User: The target is a bacterial NUDIX hydrolase: MSNIGNFKRVGREVVYKGKILEFCQDEIQTSKGHHVTWDFLNHKGAAAIVPVMDDGKILMVKQWRNVVNRVSLEIPAGAKDTVEEPTLECATRELEEETGYKPGRMEFLHTIVPAVAYSGEIIDIYVAFDLQKSHQNFDEDEDIELVAYTIEELIEKVMSNEIQDVKTMAAILAYYYKYCNK
The starting design is a 67-residue minibinder: SARRDAFVEAIKAVLDGKDTLDEYLDNLAKIRKRVKEELGPDSEDGEYLMSFLKNAFRQVRRERRRF

Computed backbone of the complex, before any changes:
């Protein structure tokens, strides 16, 4: 008989609030009834987008990432404004704000939990087709560079360890499997 | 209008605060709710303020994306 599901979160205390993160300590009742404290980074959730251009190339972003101290090649993504925000709305907004394109059609691709051991971040990944240039009043974002690659180029970058961002790896591999490799 | 200008000043005051970035978003959302309730989103002043709020949300989200 499995007891693996017999754990219960019985409390959560916010210990520190940074500019974008809440560090929490969760009180957990174990399967044997003991109480332990586990670290938890509270997060509202996010959406990410594989933007497919008319020529079939995938629109990507480059941005500096302090965590790895380098420029990272990623799909567009952004956090939800509230826990209750539907991720389709979040994805549509973040795609437009980061790339200047609105999607003609969105399809759900996959959900990931990128750091399951300690972070509440859950990312819903969409594929965007029929991109349309936005009627813009958006200031250009100096911290993001746009670049487009073929799916084959992106697979090579994933397999050669050039792309290490996990949401981007998951999205590119899932997109390839679902839409490109029958 | 004077009411529109008061809302603009309230939005600017949120952005000048020392809150977390998520708190900025929450406070902007409260102002957006008041604009919808007091002016309506489709009135001339409501449409202006909704556009002004859209830009304010974008600025906060841009800062959040840097992290």
């Amino acid at each position: 008989m499995s007891n693996i599901g017999n754990f219960k979160r019985v409390g959560r205390e916010v210990v520190y609030k940074g500019k974008i993160l809440e560090f929490c300590q969760d009180e957990i009742q174990t399967s044997k009834g003991h109480h332990v404290t586990w670290d938890f980074l509270n997060h509202k959730g996010a959406a990410a987008i594989v933007p497919v251009m008319d020529d079939g190339k995938i629109l990507m972003v480059k941005q500096w990432r302090n965590v790895v101290n380098r420029v990272s090649l990623e799909i567009p993504a952004g956090a939800k404004d509230t826990v209750e925000e539907p991720t389709l709305e979040c994805a549509t907004r973040e795609l437009e704000e980061e790339t200047g394109y609105k999607p003609g059609r969105m399809e759900f691709l996959h959900t990931i939990v990128p750091a399951v051991a300690y972070s509440g971040e859950i990312i819903d990944i969409y594929v965007a087709f029929d991109l349309q240039k936005s009627h813009q009043n958006f200031d250009e974002d100096e911290d993001i560079e746009l670049v487009a690659y073929t799916i084959e180029e992106l697979i090579e970058k994933v397999m050669s360890n050039e792309i290490q961002d996990v949401k981007t790896m998951a999205a590119i591999l899932a997109y390839y499997y679902k839409y490109c490799n029958k | 209008s004077a009411r529109r200008d008061a809302f603009v000043e309230a939005i600017k005051a949120v952005l000048d605060g020392k809150d977390t970035l998520d708190e900025y978003l929450d406070n902007l959302a409260k102002i957006r709710k008041r604009v919808k309730e007091e002016l309506g989103p489709d009135s001339e002043d409501g449409e202006y303020l909704m556009s002004f709020l859209k830009n304010a949300f974008r600025q906060v989200r841009r800062e959040r994306r840097r992290f």
How does it sit on the target?

Model: It has no reliably predicted placement, so none of its contacts can be trusted. All structures and binding effects here are computed, not measured. Each mutant is compared with the parent, the best design so far, and substitutions always refer to the binder.

User: Does R61K, in helix 3, gain or lose affinity?

Model: It loses predicted affinity. Lysine keeps the positive charge, but with neither version settling on the target, contacts offer no explanation.

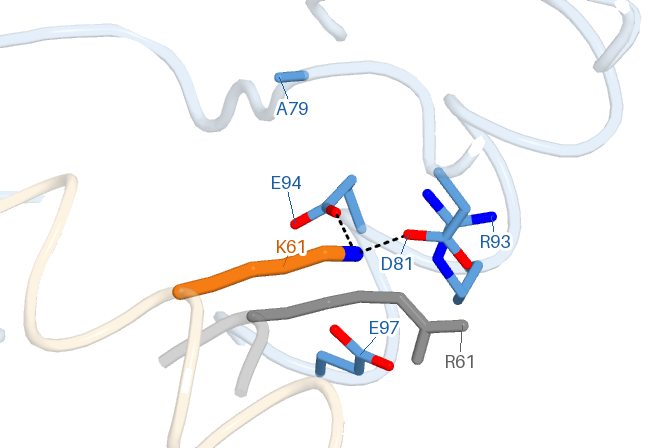
R61K near target Asp81, Arg93 and Glu97, with the old side chain gray, the new one orange and target residues blue. In every panel, a dashed line is a polar contact in that particular model; only those that persist from model to model count as bonds in the text.

User: With F57W/R65N, also in helix 3, does the binder become less sticky?

Model: Yes, less sticky in the prediction. It has a larger ring and one less charge, and still no dependable pose.

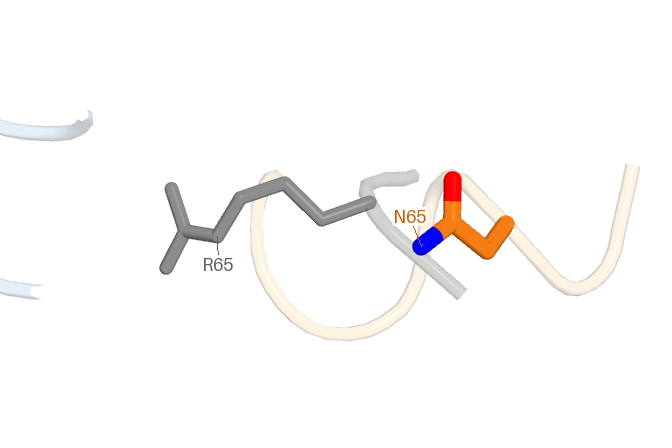
R65N, with the parent overlaid and no target residue close enough to draw.

User: True or false: R3E/R64Q, in helices 1 and 3, would favor binding.

Model: False; it is predicted to disfavor binding. Two positive charges go and a negative one arrives, while the placement remains uncertain.

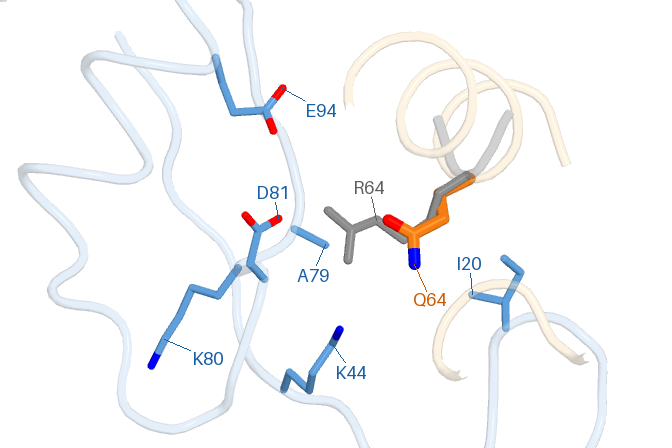
R64Q near target Ala79, Lys80 and Asp81.

User: Is R62K/R64E, in helix 3, worth pursuing?

Model: No, its modelled binding is worse. Without a settled pose, I can't separate the conservative swap from the charge reversal.

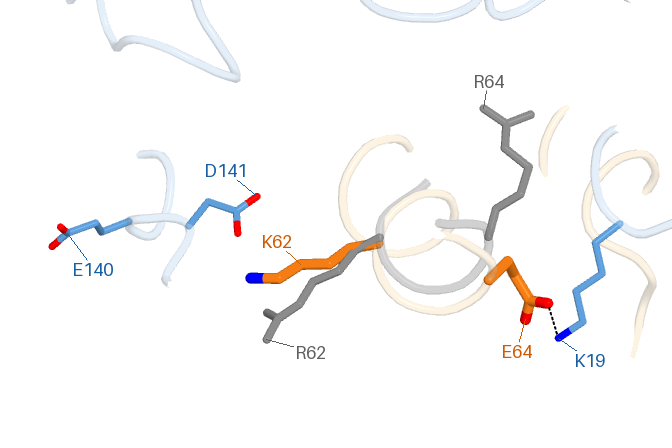
R62K/R64E, with the parent overlaid, near target Lys19, Glu140 and Asp141.

User: Would you expect K54H/R64L, in the same helix, to help engagement?

Model: No, I expect it to hinder engagement, again with no trustworthy contacts to say why. The starting design remains the parent.

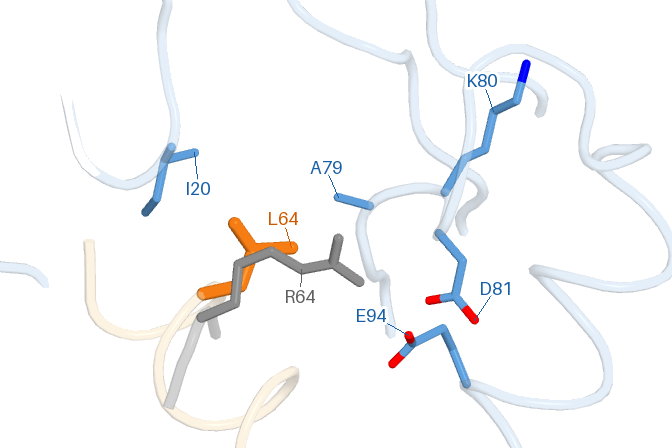
R64L near target Ile20, Ala79 and Asp81.

User: What happens to binding with Y24K, in helix 2?

Model: Predicted binding improves greatly, and this mutant becomes the parent. It now has a defined pose, yet Lys24 makes no consistent contact with the target. The benefit may be indirect, perhaps through how the binder's helices arrange themselves.

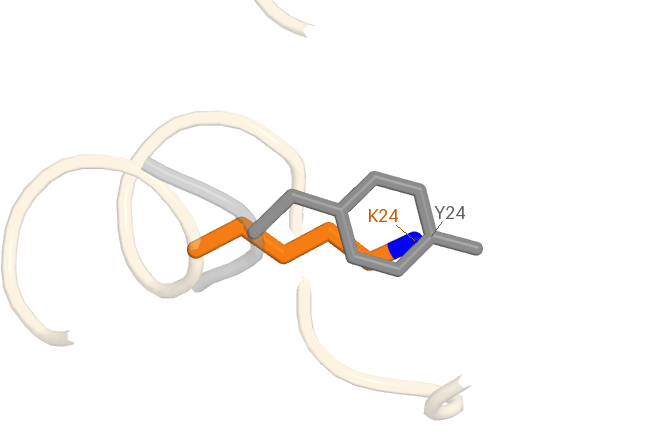
Y24K, with no target residue close enough to draw.

User: In helix 2, Leu25 rests against target Asp81, while Val35 has no regular target partner. Does L25F/V35I gain or lose affinity?

Model: It loses a great deal of predicted affinity. Phe25 still meets Asp81, and Ile35 stays off the interface. Binder Leu21 and Arg58 pick up contacts, but Asp22 loses its backbone hydrogen bond and packing with target Lys44, and Glu23 its salt bridge to target Lys17. The added bulk may shift helix 2.

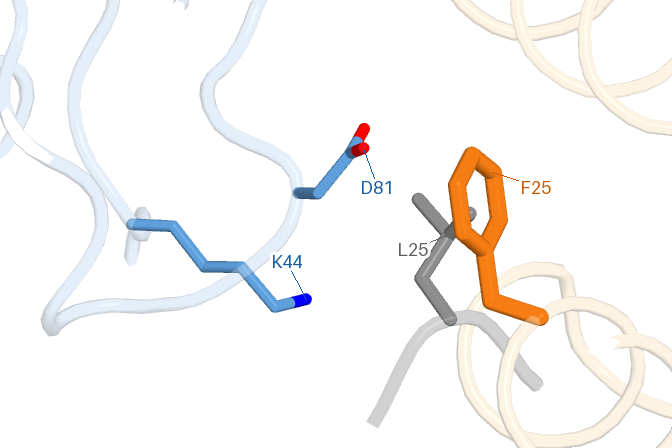
L25F beside target Lys44 and Asp81.

User: Asp22 holds target Lys44 by a salt bridge, packing and a backbone hydrogen bond. Arg65 pairs with target Glu94 and Glu97 and lies against Glu98. Is D22V/R65N less sticky?

Model: Yes, less sticky as modelled. Val22 keeps the backbone bond and leans on target Ile20, while Asn65 only grazes Gln63, Glu94 and Glu98. Both positions lose their salt bridges, which probably outweighs the new contacts of binder Thr20 and Arg64.

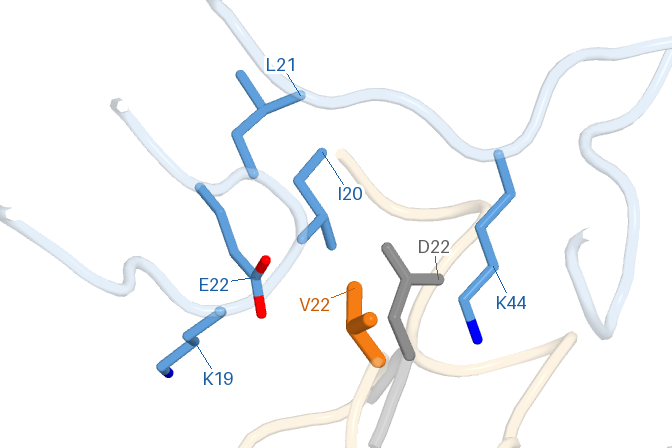
D22V among target Lys19, Ile20 and Lys44.

User: Glu23 and Asp26 form salt bridges with target Lys17 and Lys44, respectively. True or false: E23D/D26E would favor binding.

Model: False; the prediction is weaker binding. Both bridges survive, and Glu26 adds packing against Lys44, so the contacts don't explain the loss.

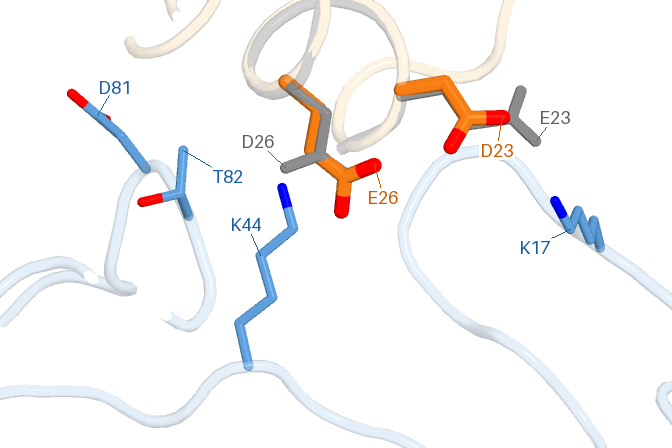
E23D/D26E with target Lys17, Lys44 and Asp81.

User: Leu21 shares a backbone-to-backbone hydrogen bond with target Lys19, and Asp26 pairs with Lys44. Is L21S/D26N worth pursuing?

Model: No, it is predicted to bind far worse, and the pose becomes unreliable. Losing leucine's bulk, aspartate's charge or both could loosen helix 2.

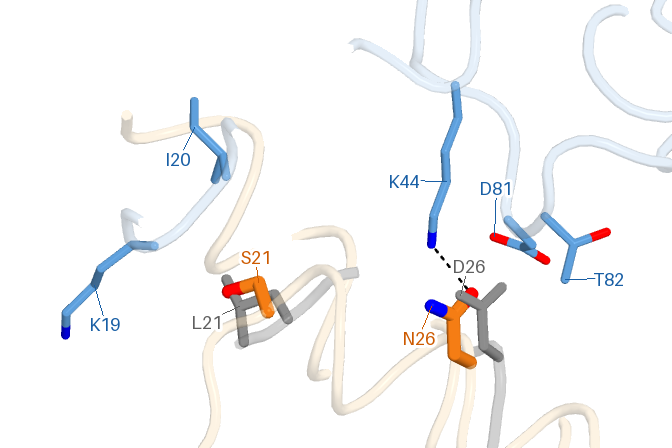
L21S/D26N near target Lys19, Ile20 and Lys44.

User: Arg65 sits among target Glu94, Glu97 and Glu98. Would you expect R65Y to help?

Model: No, it should hinder engagement, going by the prediction. Tyr65 still lies against Glu98 but forms no salt bridges, and a new bond from binder Arg64 to target Ala79's backbone doesn't compensate. This lone substitution suggests that the acidic cluster wants a positive partner.

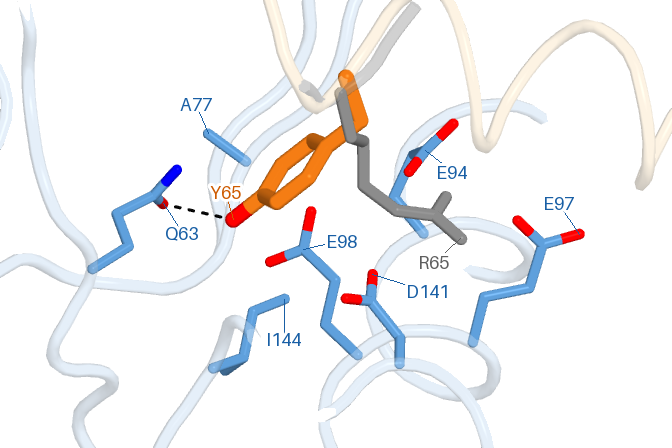
R65Y facing target Glu94, Glu97 and Glu98.

User: Leu21 bonds to target Lys19, and Asp22 to Lys44. What happens with L21M/D22E?

Model: Nothing really; predicted binding is roughly unchanged, and the parent stays. Met21 and Glu22 keep the same contacts, plausibly because backbone bonds can tolerate similar side chains and the negative charge remains.

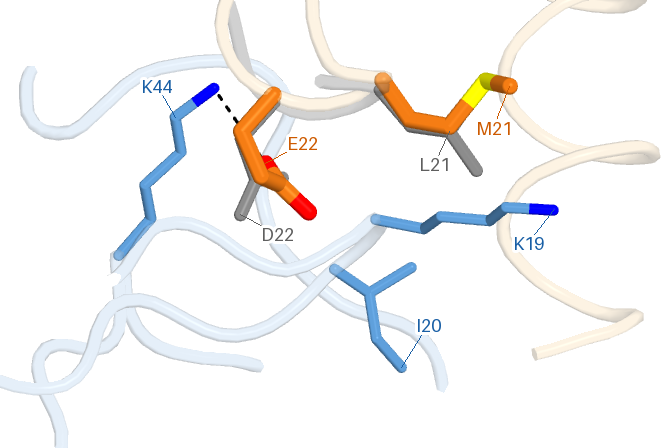
L21M/D22E beside target Lys19, Ile20 and Lys44.

User: Thr20, in a loop, touches target Lys17, and Arg58 lies against target Phe138. Does T20L/R58M gain or lose affinity?

Model: Computed affinity falls sharply, and no dependable pose remains. Both side chains turn hydrophobic, which may suit this charged surface poorly, though neither can be blamed individually.

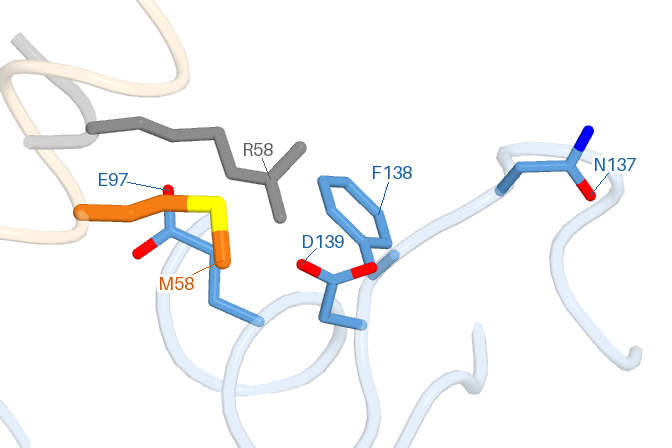
R58M near target Glu97, Phe138 and Asp139.

User: Asp22 pairs with target Lys44, and the terminal Phe67 rests on target Lys19 and Ile20. Is D22N/F67Y less sticky?

Model: No, it is predicted to be stickier and becomes the parent. Asn22 gives up the salt bridge but keeps its other Lys44 contacts and hydrogen-bonds to Ile20's backbone. Tyr67 packs as phenylalanine does. Binder Arg64 also gains a hydrogen bond and packing with target Ala79, and Arg65 reaches target Ile144. Asparagine's ability to donate a hydrogen bond may help, but the credit belongs to the pair.

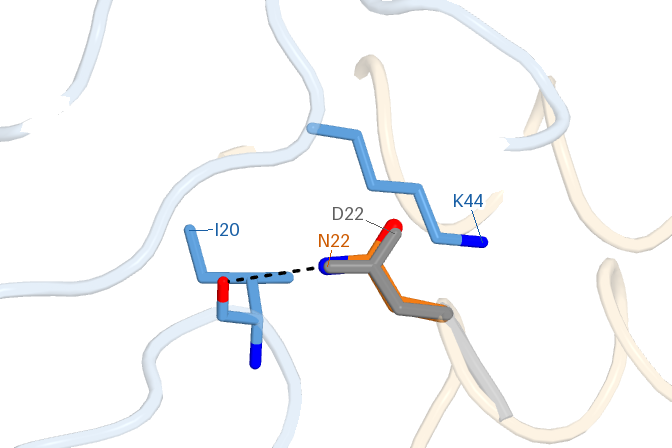
D22N beside target Ile20 and Lys44.

User: Thr20 now leans on target Lys19, and Glu23 pairs with Lys17. True or false: T20S/E23D would favor binding.

Model: True, in the prediction, so both substitutions carry forward. Ser20 and Asp23 keep those partners, although Asp23 lies near the like charge of target Glu22. The contacts don't account for the gain. E23D also appears in the weaker E23D/D26E mutant, so its own effect is unresolved.

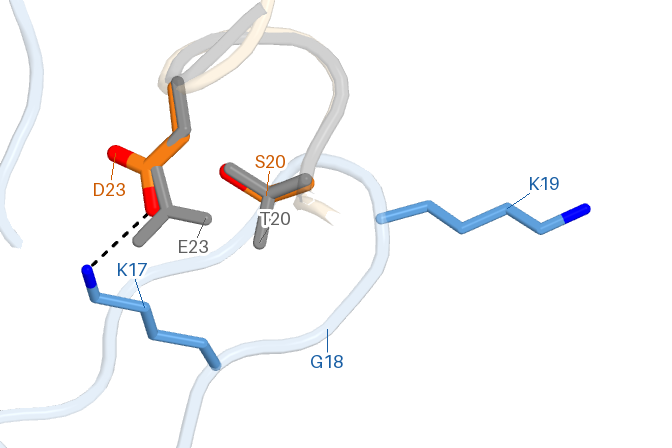
T20S/E23D alongside target Lys17, Gly18 and Lys19.

User: Arg61 bridges target Asp81 and Glu97 while pressing against the like-charged Arg93, and Arg62 pairs with target Asp139. Is R61L/R62A worth pursuing?

Model: No, its predicted binding is far worse. The binder adopts a different pose, with Leu61 against target Phe138, Glu140 and Asp141, and Ala62 just brushing Asp143. The lost salt bridges probably help hold helix 3 in place.

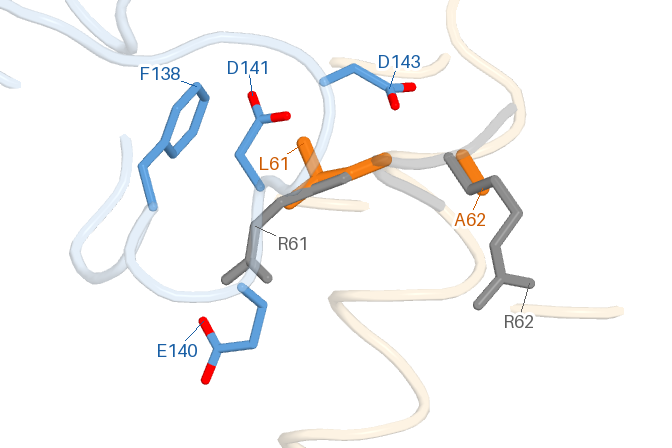
R61L/R62A, with the parent overlaid, near target Phe138, Glu140, Asp141 and Asp143.

User: Which design is best overall, and what does this target want?

Model: The best carries T20S/D22N/E23D/Y24K/F67Y: SARRDAFVEAIKAVLDGKDSLNDKLDNLAKIRKRVKEELGPDSEDGEYLMSFLKNAFRQVRRERRRY

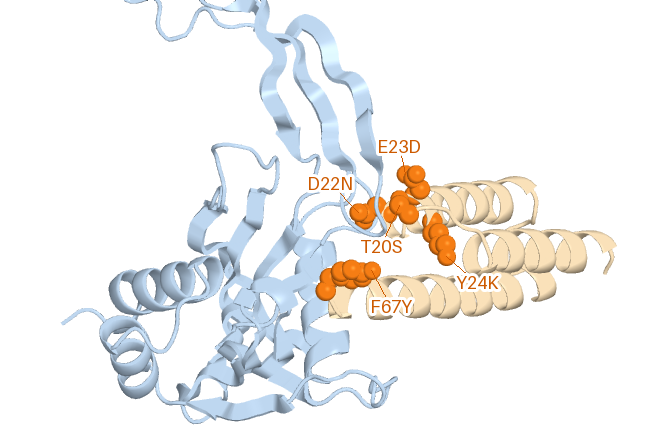
The final complex, with the target pale blue, the binder pale orange and side chains that differ from the start as orange spheres.

It has a confidently modelled interface and far better predicted binding than the start. The largest step comes from Y24K, which makes no steady target contact.

The predictions favor two complementary patches. On helix 2, acidic Asp23 and Asp26 meet target Lys17 and Lys44, the backbones of Leu21 and Asn22 bond to Lys19 and Lys44, and Leu25 rests on Asp81. Small, polar Ser20 touches target Lys19, and aromatic Tyr67 covers Lys19 and Ile20. Position 22 need not be charged.

On helix 3, they favor arginines: Arg58, Arg61, Arg62 and Arg65 together engage target Asp81, Glu94, Glu97, Glu98 and Asp139, while Arg64 bonds to the backbone of Ala79 and Lys80. Binder Lys54 bonds to target Gln136, and Phe57 packs against Asp81.

Above all, the predictions argue against neutralizing those arginines, with the cleanest evidence at 65. From paired substitutions only, they also caution against extra bulk at 25, a hydrophobic residue at 20, and shrinking 21 while removing the charge at 26.